The target is the bacterial oligosaccharide biosynthesis protein Alg14 like protein.

Target sequence: MDARPKQIRVLAVSSGGGHWSELRRLRPSWAEAAVSYAVTEADYRKELAAEAADTGTACPDFYVVTDANATNKIRLIFSALTVLRVVLRVRPDVVISTGAAPGYFAIRFGKMMGARTIWVDSIANAEELSVSGKLARKHSDLWLTQWPHLADQTGAAYAGTVL

Starting minibinder: DPVERLIEASESSGSPSAIELAEVLRYHVEEAPKGNEEVEEALRKVVEAGERFRDLDKELSEDNAEEVLEAFLEFADAFVEWFRAGQ

Backbone model:
């Protein structure tokens, strides 16, 4: 007889570069979860695989989603499509993202699917919250900034930084 | 079957975005059991929104990309609502 609860499924989503670095620094938060990554850079799979090999742990599921920016609005459509596919496949209990547009889509679709959703606005956004972060507010169960003054100004929560 | 017609039309369009939409529909809808009236109404909304997306997607350009994205988001909202109602 085994009444132990099922492992929590976390979908962690980011764009590349600094967003990815910040997402990775949050990993202790889901150390006990079944984590899947959806990121815009395929090469990050190798980073995760090497780490799993070094620690003798299972390599997490990894999905590539389309990056998007304001200069190529057609890519926003592909980004939303690829993120929807991932959210439906993973059926996460929790969605967390550090940005950008792919992260927003994951938060939006994850919330619709009944997941708990966590937005962590990038530390780079010291002057004001990111556009994606502002859009993510209404879909976020936890809506976080890494700057105390932005928390005071916007009502976002502050729980430290990922430096 | 309206769902199968949408899938086939989307696949034959040659558009990468329509092909992705068709894949979502095939994976999740074709194997779903028939539902009650509420579930079937939700599915009709999925098809209607998917057809609007497909029609706009045929002429996808930077000029209409925001409209096409909005149509996709309407499809996604309807799809998730159907998915939750029947599953």
């Amino acid at each position: 007889m085994d009444a132990r609860p099922k492992q929590i499924r976390v979908l962690a989503v980011s764009s590349g570069g600094g967003h990815w670095s910040e997402l990775r620094r949050l990993r202790p938060s889901w150390a006990e979860a079944a984590v899947s990554y959806a990121v815009t850079e395929a090469d990050y799979r190798k980073e995760l695989a090497a780490e799993a090999a070094d620690t003798g742990t299972a390599c997490p599921d990894f999905y590539v989603v389309t990056d998007a920016n304001a200069t190529n609005k057609i890519r926003l459509i592909f980004s939303a499509l690829t993120v929807l596919r991932v959210v439906l496949r993973v059926r996460p209990d929790v969605v967390i993202s550090t940005g950008a547009a792919p992260g927003y889509f994951a938060i939006r679709f994850g919330k619709m699917m009944g997941a708990r959703t966590i937005w962590v606005d990038s530390i780079a956004n010291a002057e004001e919250l990111s556009v994606s972060g502002k859009l993510a507010r209404k879909h976020s169960d936890l809506w976080l900034t890494q700057w105390p003054h932005l928390a005071d100004q916007t009502g976002a929560a502050y729980a430290g930084t990922v430096l | 079957d309206p769902v199968e017609r949408l899938i086939e039309a989307s696949e034959s369009s040659g558009s990468p975005s329509a092909i992705e939409l068709a894949e979502v529909l095939r994976y999740h809808v074709e194997e779903a059991p028939k539902g009650n009236e509420e579930v079937e109404e939700a599915l009709r909304k999925v098809v209607e929104a998917g057809e609007r997306f497909r029609d706009l997607d045929k002429e996808l350009s930077e000029d209409n990309a925001e409209e096409v994205l909005e149509a996709f988001l309407e499809f996604a909202d309807a799809f998730v609502e159907w998915f939750r109602a029947g599953q």

Binding has not been measured: all structures and outcomes here are computed predictions.

## Candidate 1: position 20

With p.Glu20Asp, predicted affinity is lower than for the starting design, our first template (the best design so far). In the binder's second helix, Glu20 rests against target Leu81 and forms a salt bridge with target Arg85. Aspartate keeps the charge but is one carbon shorter, which may make that pairing less comfortable. This is an inference, since the variant has no reliable modelled position on the target.

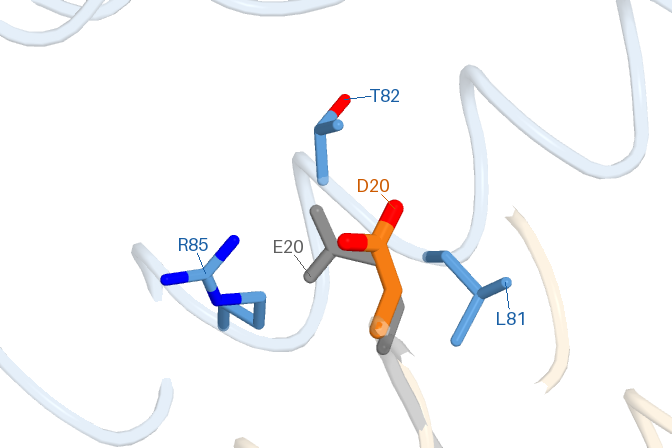
Binder p.Glu20Asp near target Leu81, Thr82 and Arg85, with the old side chain gray, the new one orange and target residues blue. In every panel, a dashed line is a polar contact in that particular model; the text follows the consensus of the predictions, so the two can differ.

## Candidate 2: position 73

The substitution p.Leu73Glu is predicted to be strongly deleterious. Leu73, in the binder's fourth helix, lies against target Arg108 and Phe109. Glutamate might seem a good partner for arginine, but no dependable complex emerges. The likely problem is putting a charge where a nonpolar side chain covers an aromatic ring.

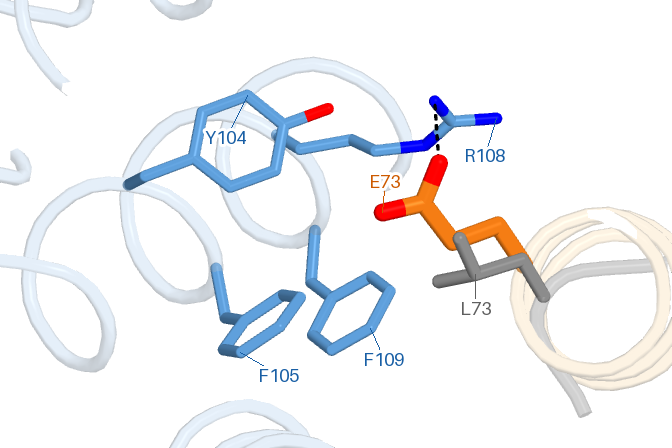
Binder p.Leu73Glu with target Tyr104, Phe105, Arg108 and Phe109.

## Candidate 3: position 61

A binder carrying p.Ser61Phe is predicted to bind much more weakly. Ser61 sits in the loop before the binder's fourth helix and only grazes target Ile74. A bulky ring may disturb a loop suited to a small polar residue, though the complex is too uncertain to show this.

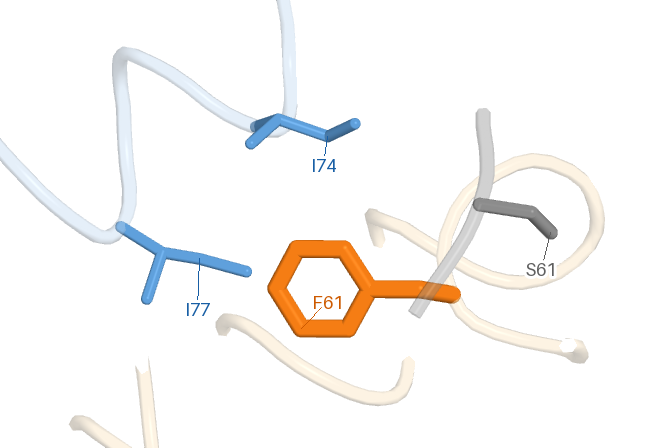
Binder p.Ser61Phe beside target Ile74 and Ile77.

## Candidate 4: positions 24 and 77

For p.Val24Lys + p.Asp77Leu, the predicted effect is strongly negative. In the template, Val24 on the second helix touches target Arg85, while Asp77 on the fourth pairs with target Arg108 and contacts target Met112. Lysine would bring a positive charge toward one arginine, and leucine cannot form a salt bridge with the other. Either could be responsible, and the new contacts cannot be modelled with confidence.

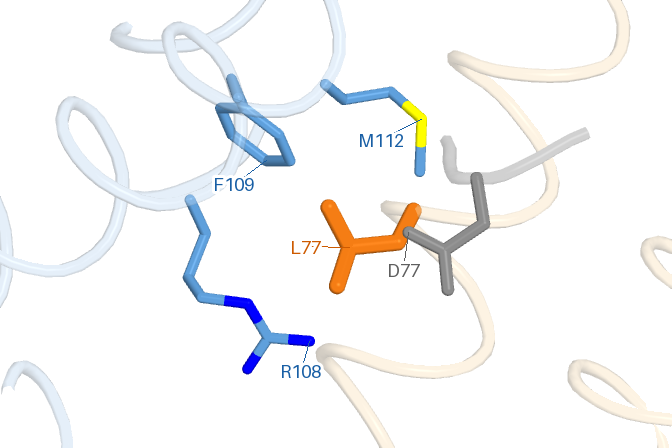
Binder p.Asp77Leu with target Arg108, Phe109 and Met112.

## Candidate 5: position 72

Predicted affinity is far lower with p.Phe72Ile. From the binder's fourth helix, Phe72 spreads across target Ala80, Leu81 and Leu84. Isoleucine is also hydrophobic, but its shorter, branched shape probably cannot fill the space of a flat ring. There is no trustworthy bound structure to check this against.

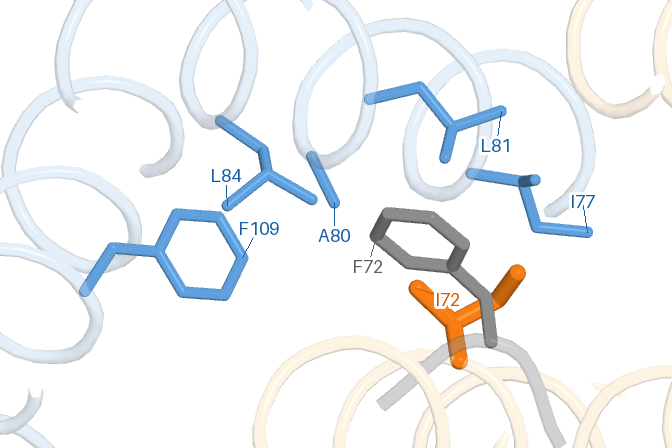
Binder p.Phe72Ile among target Ile77, Ala80, Leu81, Leu84 and Phe109.

## Candidate 6: position 65

The p.Ala65Leu variant is predicted to bind far more weakly than the template. Ala65, at the beginning of the binder's fourth helix, nestles against target Lys73. There may be room for little more than its methyl group, although the placement of the leucine variant is unresolved.

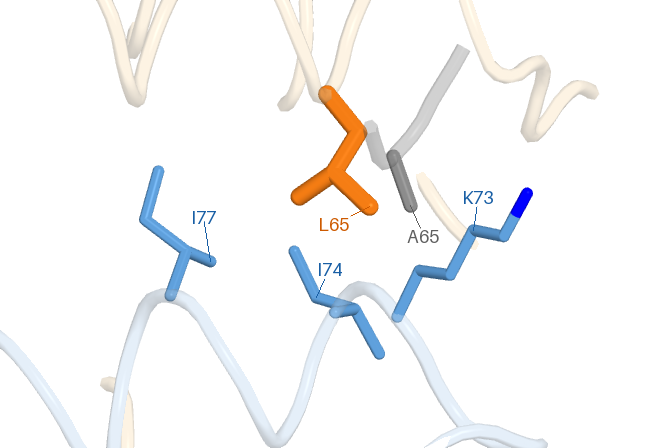
Binder p.Ala65Leu near target Lys73, Ile74 and Ile77.

## Candidate 7: position 17

With p.Ser17Ile, predicted affinity is higher. Ser17, in the binder's second helix, contacts target Phe78, and isoleucine reaches target Ile77 as well. A nonpolar side chain plausibly suits this greasy patch better than a hydroxyl does.

The surroundings shift too. Binder Phe72 gains target Ile77 and loses Leu84, and binder Leu73 picks up target Phe105. In the binder's loop, Leu60 and Glu62 let go of target Ile77 and Ile74, respectively. This candidate becomes the template.

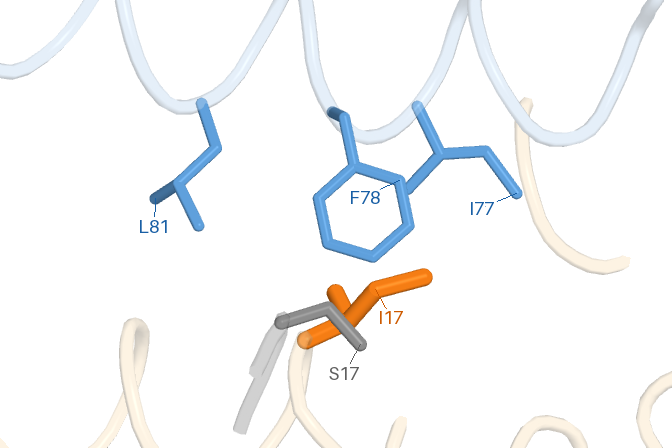
Binder p.Ser17Ile with target Ile77, Phe78 and Leu81.

## Candidate 8: positions 27 and 80

Together, p.Tyr27Glu + p.Val80Met are predicted to be beneficial. On the binder's second helix, Tyr27 has no lasting contact with the target, whereas Glu27 forms salt bridges with target Arg85 and Arg89. On its fourth helix, Val80 touches target Met112 and Met113. The longer, flexible methionine keeps both and extends to target Leu84, Val87, Leu88 and Phe109.

Binder Glu31 also gains a salt bridge with target Arg91, while binder Pro16 and Phe72 lose contact with target Phe78 and Ile77, respectively. Charge pairing and fuller packing could both help, but their shares cannot be separated. Both substitutions enter the template.

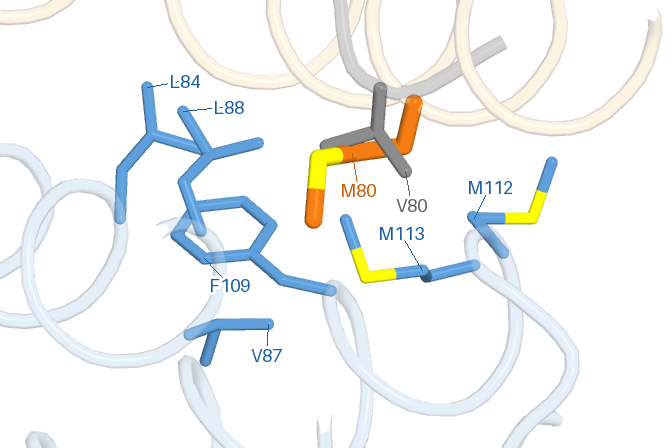
Binder p.Val80Met among target Leu84, Val87, Leu88, Phe109, Met112 and Met113.

## Candidate 9: position 17

The predicted effect of p.Ile17Tyr is negative. Tyrosine retains isoleucine's contacts with target Ile77 and Phe78 and adds Leu81. Farther away, however, binder Glu27 loses its salt bridge with target Arg89, and binder Met80 loses target Val87. Accommodating the ring may nudge the binder out of its better overall fit. The template keeps Ile17.

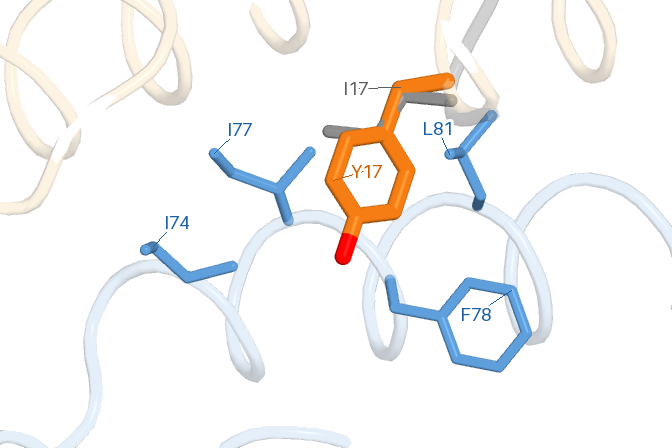
Binder p.Ile17Tyr beside target Ile74, Ile77, Phe78 and Leu81.

## Candidate 10: position 10

The binder with p.Ser10Leu is predicted to bind more tightly. Contacts do not explain this, as neither residue at this position in the first helix steadily touches the target. Leucine favors helices more than serine does and might stabilize the binder's own fold. Leu10 is carried forward.

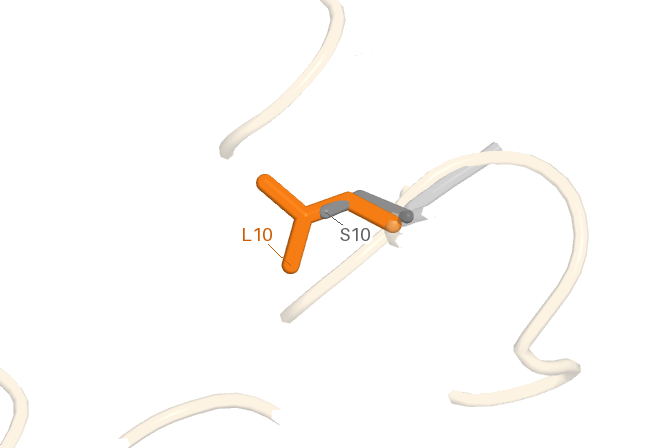
Binder p.Ser10Leu, with no target residue close enough to be drawn.

## Candidate 11: position 73

Under p.Leu73Ala, predicted affinity is much lower. The template's Leu73 lies against target Phe105, Arg108 and Phe109, and the alanine variant finds no well-defined bound arrangement. Alanine adds no charge, so this result and the earlier glutamate together suggest that leucine's nonpolar bulk itself matters.

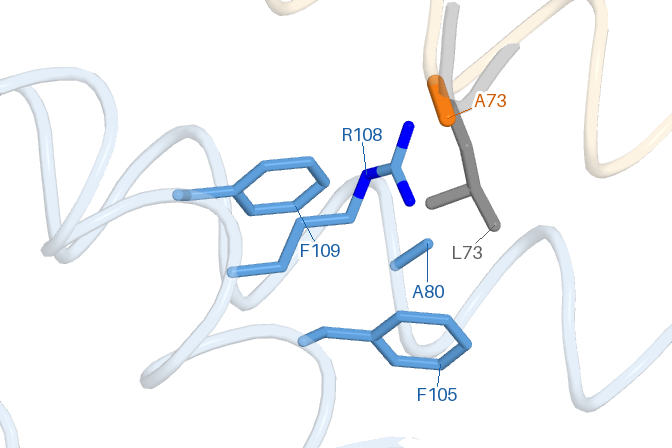
Binder p.Leu73Ala with target Ala80, Phe105, Arg108 and Phe109.

## Candidate 12: position 66

The substitution p.Glu66Ile is predicted to be roughly neutral. In the template, Glu66 on the fourth helix only brushes target Lys73, while isoleucine settles against it. Binder Glu62 and Ala65 gain contact with target Ile74, and binder Glu81 loses target Met112. These exchanges seem to amount to little, and the template is unchanged.

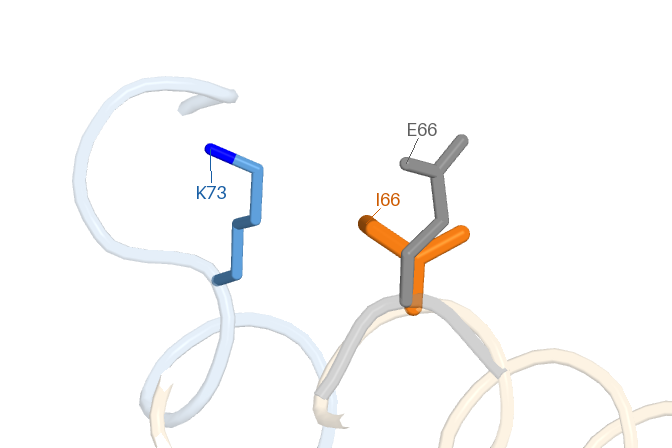
Binder p.Glu66Ile next to target Lys73.

## Candidate 13: positions 61 and 65

Combining p.Ser61Phe + p.Ala65Ile has a strongly negative predicted effect. Binder Ser61 skims target Ile74, but Phe61 finds no steady partner. Binder Ile65 keeps alanine's contact with target Lys73 and adds Ile74 and Ile77. Binder Glu66 now packs and forms a salt bridge with target Lys73, while binder Leu69 and Met80 lose target Phe105 and Val87, respectively.

Extra bulk around the loop may compromise the fit elsewhere despite the local gains. Phenylalanine alone at binder position 61 is already predicted to be very harmful in the starting design, so the isoleucine's part is unclear.

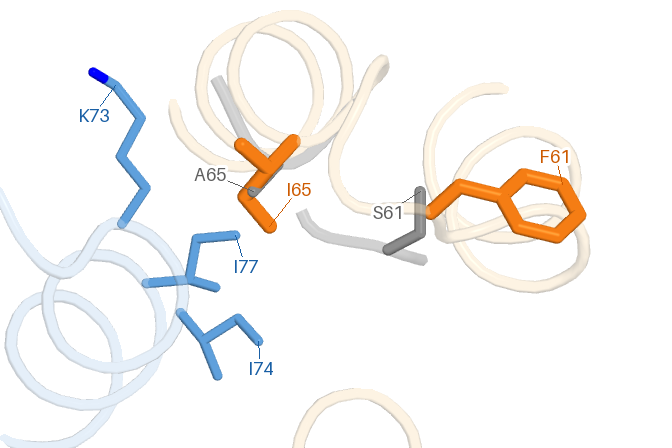
Binder p.Ser61Phe + p.Ala65Ile near target Lys73, Ile74 and Ile77.

## Candidate 14: positions 20 and 73

With p.Glu20Asp + p.Leu73Lys, the design is predicted to bind far more weakly. Binder Asp20 preserves the contact with target Leu81 and the salt bridge with Arg85, adding packing and a backbone hydrogen bond with that arginine. Binder Lys73 gives up leucine's packing against target Phe105, Arg108 and Phe109, and places a positive charge near Arg108.

Binder Pro16 regains target Phe78, but binder Glu27, Leu69 and Ala76 lose their links to target Arg85, Phe105 and Leu84, respectively. Lost packing and repulsion at the lysine are plausible causes, though the aspartate, unfavorable alone in candidate 1, may contribute.

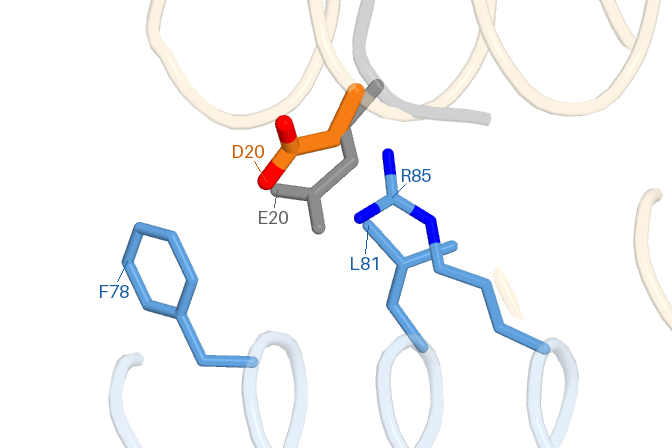
Binder p.Glu20Asp with target Phe78, Leu81 and Arg85.

## Candidate 15: positions 17 and 21

The pair p.Ile17Val + p.Leu21Glu is predicted to be highly deleterious. Both lie in the binder's second helix. Valine still contacts target Ile77 and Phe78. Binder Leu21 rests on target Leu81, whereas Glu21 hardly reaches target Leu81 and Leu84. A charge beside this hydrophobic surface is the likelier cause, but neither substitution is tested alone.

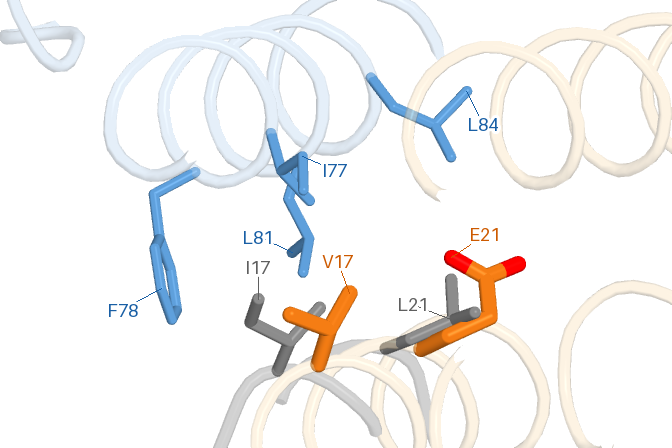
Binder p.Ile17Val + p.Leu21Glu with target Ile77, Phe78, Leu81 and Leu84.

## What the target wants

The best design overall is candidate 10, carrying p.Ser10Leu + p.Ser17Ile + p.Tyr27Glu + p.Val80Met. Its predicted affinity is far higher than the starting design's, and its interface is modelled with confidence.

Final sequence: DPVERLIEALESSGSPIAIELAEVLREHVEEAPKGNEEVEEALRKVVEAGERFRDLDKELSEDNAEEVLEAFLEFADAFMEWFRAGQ

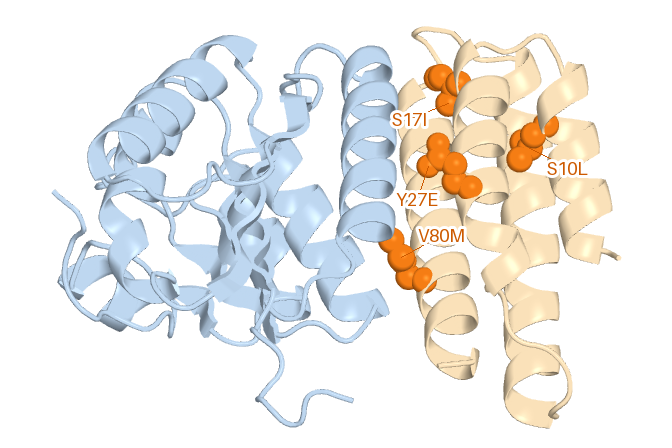
The final complex, with the target pale blue, the binder pale orange and side chains that differ from the start as orange spheres.

The predictions favor a binder whose second and fourth helices cover the target's hydrophobic helical surface with well-fitted nonpolar side chains. Binder position 17 prefers isoleucine to serine or tyrosine against target Ile77 and Phe78. Position 72 favors an aromatic ring over target Ala80 and Leu81, and position 73 a leucine against target Phe105 and Phe109. Binder Leu21 and the long Met80 fit the same pattern, though their evidence comes from paired substitutions.

Around this core, the favored design meets the target's arginines with acids. Binder Glu20, Glu23 and Glu27 pair with target Arg85, and Glu27 also with target Arg89. Binder Glu31 and Asp77 pair with target Arg91 and Arg108, respectively. Away from the interface, leucine is preferred to serine at binder position 10.

The predictions argue against shortening binder Glu20, trading Phe72 for isoleucine, shrinking or charging Leu73, and adding bulk at positions 61 or 65. Less directly, they disfavor an acid at binder position 21, and a lysine at 24 combined with loss of the acid at 77.